Biochemist: What surface does this nanobody cover? The target is a Mutator family transposase from Methylobacterium durans, possibly just one domain.

Target sequence: MTPATRCSRTIEHLSALTTSDVAHRVVQALDELEDAYPDRSDRVIAMEDVLQTFVRSRAGKERKAPFARFVYVTINRRLSVVR

Starting nanobody: QVQLVESGGGLVQAEGSLRLSCLVSGDDSDVFGMGWYRQAPGKQREFVARINYRGSTSYADSVRGRFTISKDNSKKTLYLQMGSLQPEDTAVYYCRLSSFDRYWGQGTQVTVSS

Backbone model:
Amino acid sequence: MTPATRCSRTIEHLSALTTSDVAHRVVQALDELEDAYPDRSDRVIAMEDVLQTFVRSRAGKERKAPFARFVYVTINRRLSVVR
Amino acid sequence: QVQLVESGGGLVQAEGSLRLSCLVSGDDSDVFGMGWYRQAPGKQREFVARINYRGSTSYADSVRGRFTISKDNSKKTLYLQMGSLQPEDTAVYYCRLSSFDRYWGQGTQVTVSS
């Protein structure tokens, strides 16, 4: 299982949780994804893959939900720094 | 706006020890985790150690058992205690915070002589 697939599955699992630490866990999953790809080009590709997967997911389609907004904002901000 | 200042690097003999510090200043209310990374000449920057908001730690295999990450929330300082240093640990060490963004420090040079 690729790091991008693992990250996407983790985010999907977290979308079903109601715990107060979900934001921290999303951030940790993204940190682990980025750390798996030391090369900048590979890292951008992996992060865009996770974003695209989330856009198509059930949780990502709820675009105004706090969880979806948090994931979209976090990934996009990280992409702007990496690029 | 967050600023990170690493310190504690220097020249040390093999098998020696160093303690790196990373002072966090500015608005860190959204910080979810902290970590150390390093970049040796001609290599890509690599993960060294991470500590999350609950204090749980993880390490790269190459440093496990020799390095210890810790934090002092009251001083807004992240530490890396480095023991049993080897020449291959020679690198610029960077502190990084994780929030919506990931912030880098300027780096501190660690040089391990044989």

Structural biologist: A mostly helical face, with an acidic stretch at Asp31, Glu34 and Asp35, a nonpolar patch around Val27, Phe70 and Val73, and the basic pair Arg77 and Arg78. Numbering is sequential along each chain, without an antibody scheme. All structures and outcomes here are computed, and none is experimentally confirmed.

Biochemist: What's Ser98Asn + Phe100Pro, in the binder's CDR3, likely to do to binding?

Structural biologist: Likely diminish it greatly. Ser98 hydrogen-bonds to target Asp31, while Phe100 rests on target Phe70, Val73 and Arg77 and bonds through its backbone to Arg78. Proline may distort that backbone, but the candidate has no reliable pose to inspect.

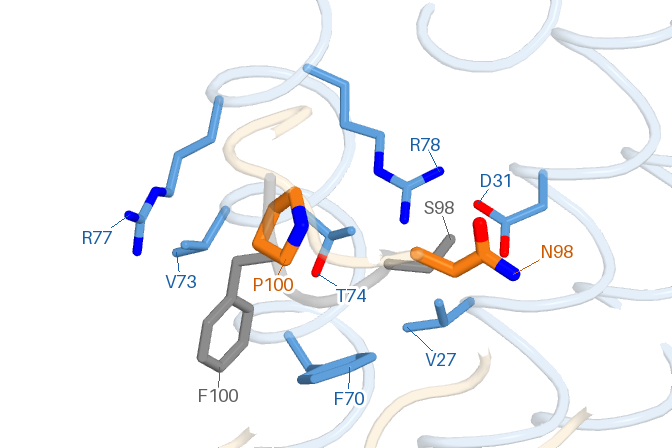
Ser98Asn + Phe100Pro laid onto the earlier pose near target Asp31 and Phe70, with old side chains gray, new ones orange and target residues blue. Here and below, any dashes link polar atoms that lie close in one sampled model; a bond that most other predictions lack is treated as absent in the text.

Biochemist: If I introduce Asp101Asn + Arg102Met, does predicted binding go down?

Structural biologist: Yes, sharply. In CDR3, Asp101 pairs with target Arg77, and Arg102 with target Asp31, Glu34 and Asp35. Losing both charges with nothing to compensate may explain why no dependable pose emerges.

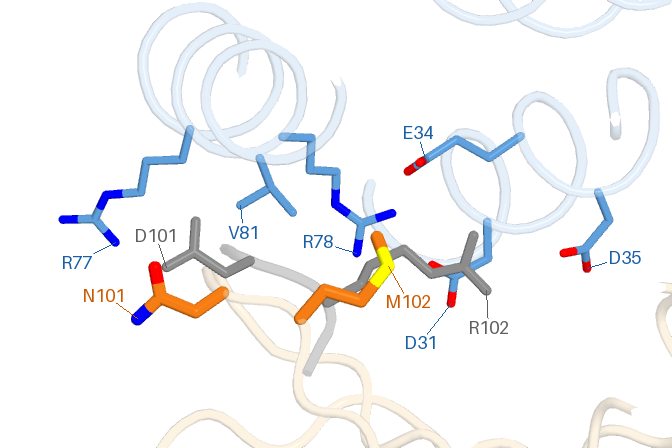
Asp101Asn + Arg102Met near target Glu34, Asp35 and Arg77.

Biochemist: Is Arg54Ser + Ser98Thr predicted to bind less well than the best design so far?

Structural biologist: Yes, much less well. Arg54 in CDR2 gives up its salt bridge to target Asp21, and threonine's extra methyl might crowd position 98 against target Asp31. With the pose uncertain, I can't apportion blame.

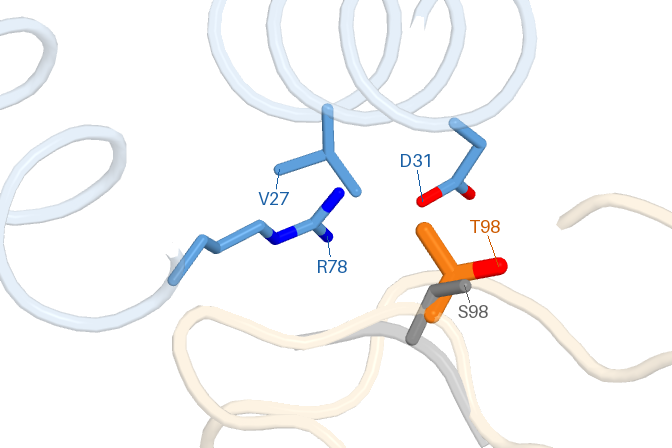
Ser98Thr laid onto the earlier pose near target Val27, Asp31 and Arg78.

Biochemist: In the model, does Asn52Leu + Arg102Asn tighten or loosen the complex?

Structural biologist: It loosens it greatly, leaving no trustworthy pose. Leucine can't reproduce the hydrogen bond from Asn52 in CDR2 to target Gln28, and asparagine can't make Arg102's salt bridges. Either might matter.

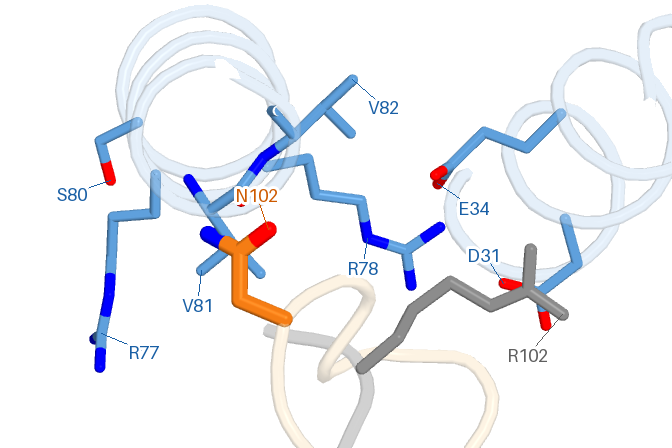
Arg102Asn laid onto the earlier pose near target Asp31, Glu34 and Arg78.

Biochemist: Does Phe32Tyr + Phe100Trp strengthen the predicted hold?

Structural biologist: Yes, and this becomes the best design so far. Tyr32 in CDR1 keeps target His24 and Val27 but loses Ala23 and Phe70. Trp100 trades target Phe70 and Val73 for Thr74, keeping Arg77 and the backbone bond to Arg78. These contacts don't obviously explain the gain.

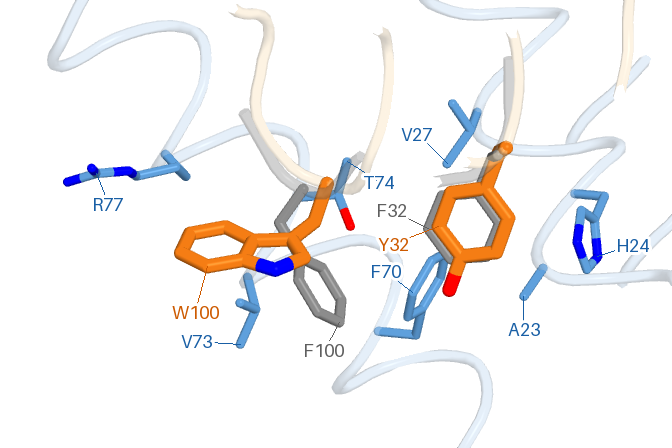
Phe32Tyr + Phe100Trp near target His24, Val27, Thr74 and Arg77.

Biochemist: What's Arg54Pro + Trp100Thr + Asp101Gly likely to do?

Structural biologist: Likely enhance binding greatly, so all three carry forward. Thr100 nestles against target Phe70, Val73 and Thr74, hydrogen-bonds to Arg77 and keeps the backbone bond to Arg78. Binder Arg96 gains a salt bridge to target Asp31.

There are losses too. Pro54 and Gly101 give up salt bridges and make little or no contact, and binder Asn52 and Tyr53 lose their hydrogen bonds to target Gln28 and Asp21, though Asn52 now packs there instead. Smaller residues may let CDR3 sit better, but no single change can take the credit.

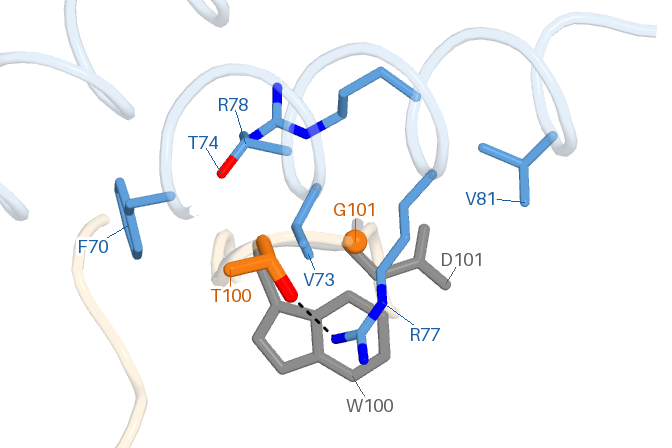
Trp100Thr + Asp101Gly near target Phe70, Val73, Thr74 and Arg77.

Biochemist: If I introduce Gly33Leu + Arg102Ser, does predicted binding go down?

Structural biologist: No, it goes up, and both stay. Leu33 in CDR1 lies against target Val27 and Gln28, where glycine made no lasting contact. Ser102 loses the salt bridge to target Glu34 and only grazes Arg78, while binder Gly101 gains a backbone bond to Arg78. Binder Arg96 now pairs with Glu34 as well as Asp31, perhaps making Arg102 dispensable.

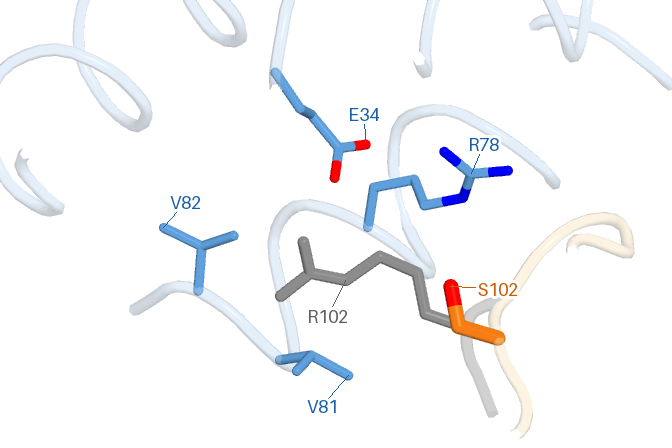
Arg102Ser near target Glu34 and Arg78.

Biochemist: Is Tyr32Trp + Arg96Gly + Thr100Ser expected to bind less well than that design?

Structural biologist: Yes, far less well, with no reliable pose. Glycine removes Arg96's salt bridges and serine lacks threonine's methyl for packing. Tryptophan may also be too large where Tyr32 now touches target Ala23, His24, Val27 and Phe70.

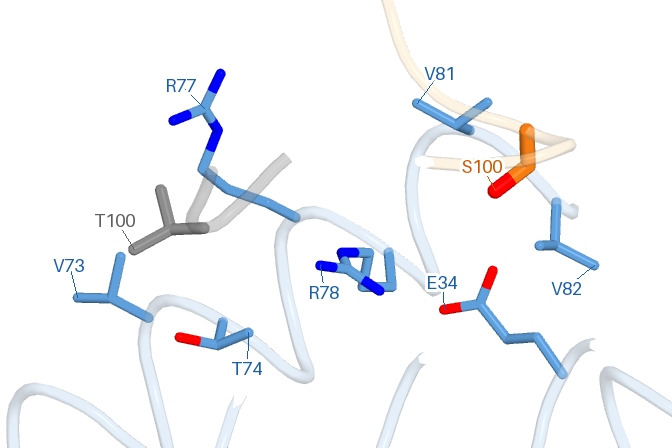
Thr100Ser laid onto the earlier pose near target Val73, Thr74 and Arg77.

Biochemist: Does Ser98Tyr + Thr100Tyr tighten or loosen the modelled complex?

Structural biologist: It loosens it severely. Large rings replace small residues that hydrogen-bond to target Asp31 and Arg77. Crowding is plausible, though there's no convincing pose to confirm it.

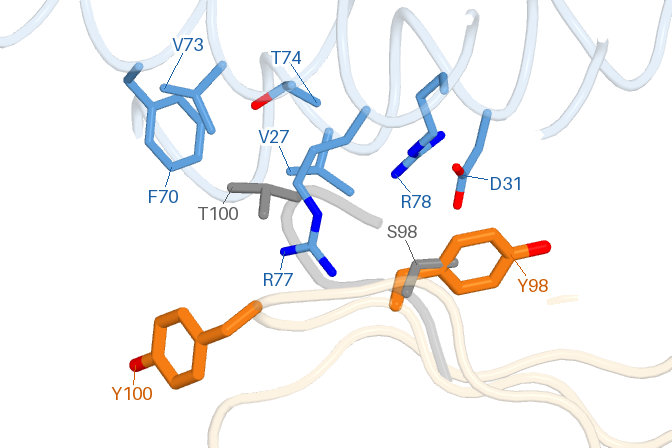
Ser98Tyr + Thr100Tyr laid onto the earlier pose near target Asp31, Phe70 and Arg77.

Biochemist: Does Arg96Trp + Thr100Trp strengthen the predicted hold?

Structural biologist: No, it gets far weaker, and the pose is unresolved. Trp100 belonged to an earlier best design, so I suspect either the changed loop around it or the loss of Arg96's charge beside target Asp31 and Glu34.

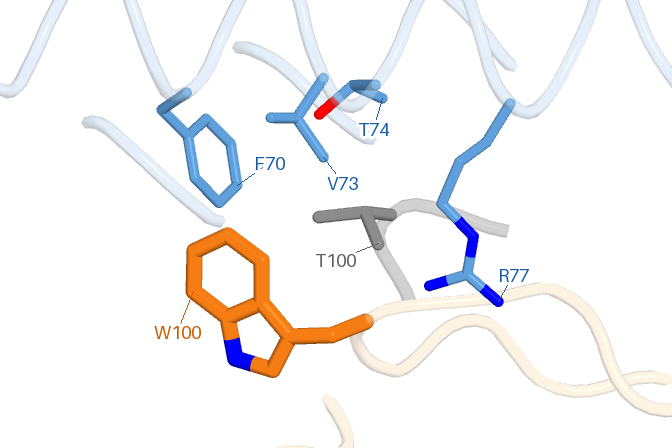
Thr100Trp laid onto the earlier pose near target Phe70, Val73, Thr74 and Arg77.

Biochemist: What's Leu33Phe + Thr100Phe likely to do?

Structural biologist: Likely diminish binding greatly, with no dependable pose. Phe33 may not fit against target Val27 and Gln28. Phe100 restores the starting residue, but among different neighbours and without threonine's hydroxyl for target Arg77.

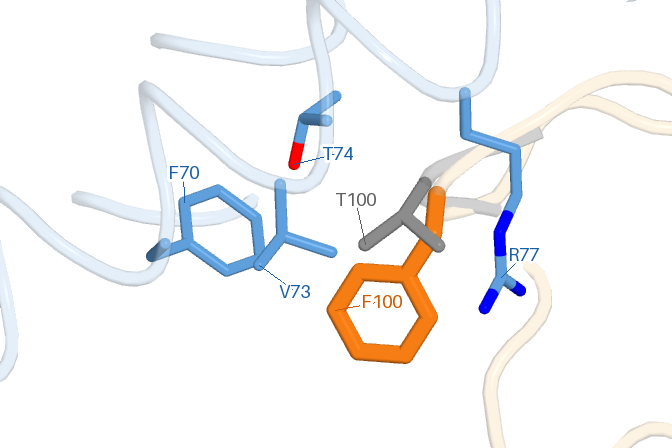
Thr100Phe near target Phe70, Val73, Thr74 and Arg77.

Biochemist: With Tyr32Phe + Tyr53Asp, does predicted binding go down?

Structural biologist: Yes, it drops. Phe32 keeps tyrosine's contacts, but Asp53 loses the ring's packing on target Asp21 and His24, and its charge may be unwelcome near Asp21. Binder Arg50 also replaces Asn52 against target Gln28. Position 53 is the likelier cause, though it isn't isolated.

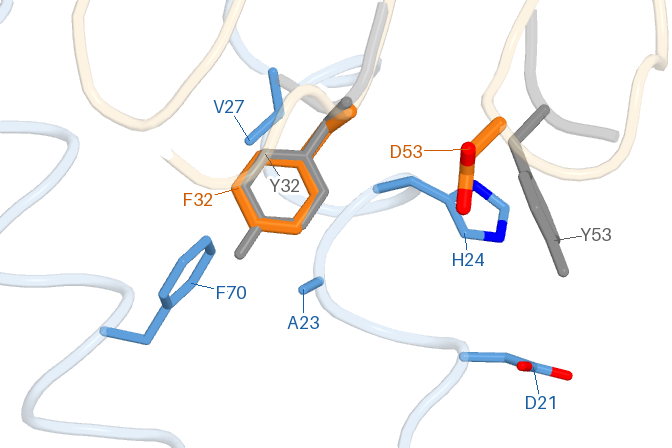
Tyr32Phe + Tyr53Asp near target Asp21, His24, Val27 and Phe70.

Biochemist: Is Arg50Gln + Ser98Tyr predicted to bind less well than the best design so far?

Structural biologist: Yes, by a wide margin, and the pose is uncertain. Neutral glutamine can't replace the salt bridges from Arg50 in CDR2 to target Glu32 and Asp35, and Tyr98 again puts bulk beside target Asp31.

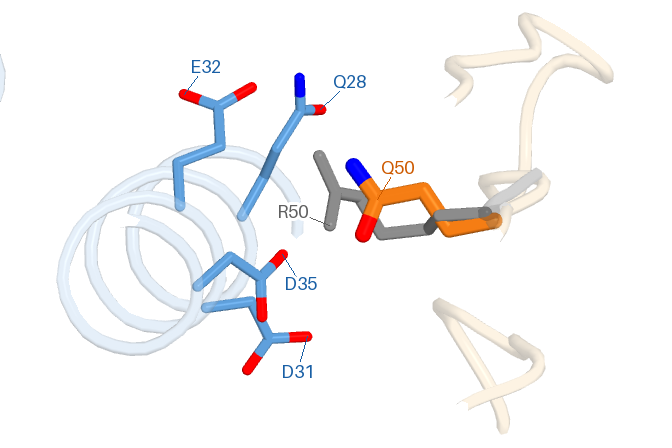
Arg50Gln laid onto the earlier pose near target Glu32 and Asp35.

Biochemist: Does Leu33Val + Gly101Ser + Ser102Asp tighten or loosen the modelled complex?

Structural biologist: It loosens it greatly. Valine has less reach toward target Val27 and Gln28, serine may restrict the backbone that bonds to target Arg78, and aspartate adds negative charge near target Glu34. Without a reliable pose, these remain guesses.

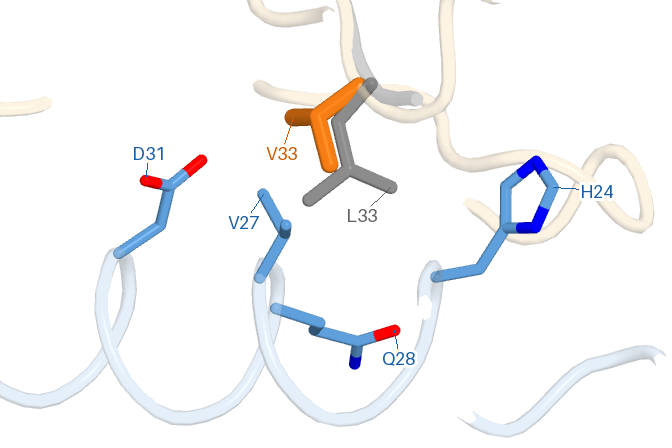
Leu33Val laid onto the earlier pose near target Val27 and Gln28.

Biochemist: Does Leu33Ser + Ser99Asn strengthen the predicted hold?

Structural biologist: No, it weakens greatly. Ser33 swaps leucine's packing for a hydrogen bond to target Asp31, while Asn99 in CDR3 keeps the backbone bond to target Arg78. Binder Tyr53 loses target Asp21, Thr100 loses target Val73, and binder Arg45 approaches the like-charged target Arg43. The new bond apparently doesn't repay all that.

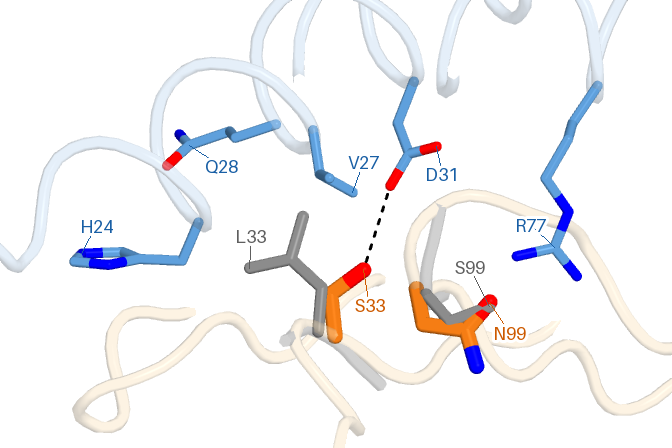
Leu33Ser + Ser99Asn near target Val27, Gln28, Asp31 and Arg77.

Biochemist: What's Tyr32Phe + Leu33Arg + Tyr53Ala likely to do?

Structural biologist: Likely diminish binding greatly. Phe32 preserves its contacts, and salt bridges form from Arg33 to target Asp31 and from Arg96 to target Asp35. But Arg33 leaves target Val27, Ala53 loses steady contact, and binder Phe47 and Asn52 come off target Asp35 and Gln28. Binder Arg45 again nears target Arg43. Lost packing seems to outweigh the added charge pairs.

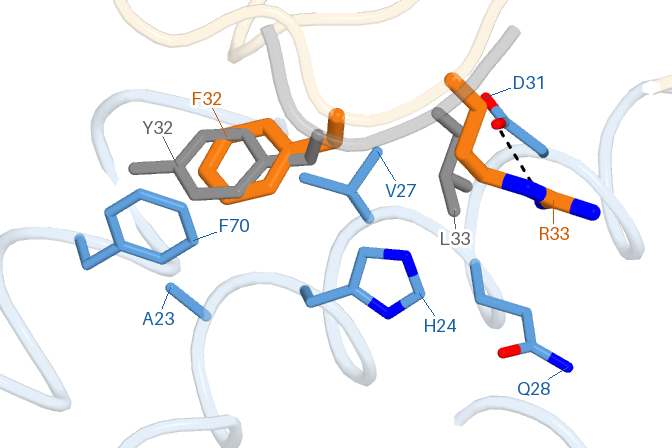
Tyr32Phe + Leu33Arg near target His24, Val27, Gln28 and Asp31.

Biochemist: Which design is best overall?

Structural biologist: The one carrying Phe32Tyr + Gly33Leu + Arg54Pro + Phe100Thr + Asp101Gly + Arg102Ser. It has a confidently modelled interface and is predicted to bind far better than the start.

Final sequence: QVQLVESGGGLVQAEGSLRLSCLVSGDDSDVYLMGWYRQAPGKQREFVARINYPGSTSYADSVRGRFTISKDNSKKTLYLQMGSLQPEDTAVYYCRLSSTGSYWGQGTQVTVSS

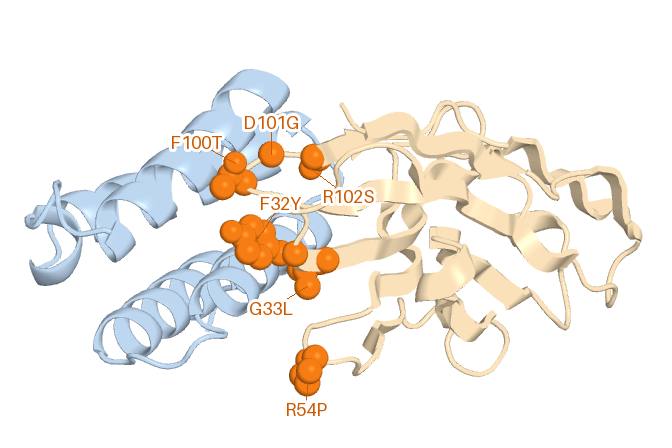
The whole final complex, target pale blue and binder pale orange, with side chains that differ from the start as orange spheres.

Biochemist: So what does this target want from a binder?

Structural biologist: The predictions favor aromatic rings at binder positions 32 and 53 and leucine at 33, covering the target from Asp21 to Gln28. They favor arginines at 50 and 96 facing the acidic stretch, with a small serine at 98 bonding to target Asp31. Threonine at 100 combines packing with a hydrogen bond to target Arg77, and the backbone of 99 to 101 holds target Arg78. In the framework, Tyr37 and Phe47 meet target Asp35, and Gln44 meets Pro38 and Asp39, though none was varied.

They argue against enlarging 98, returning rings to 100 in this remodelled loop, stripping the ring from 53 or the charge from 50 or 96, and trading Leu33's packing for polar contacts. Because every candidate combines changes, each single-position preference is an inference.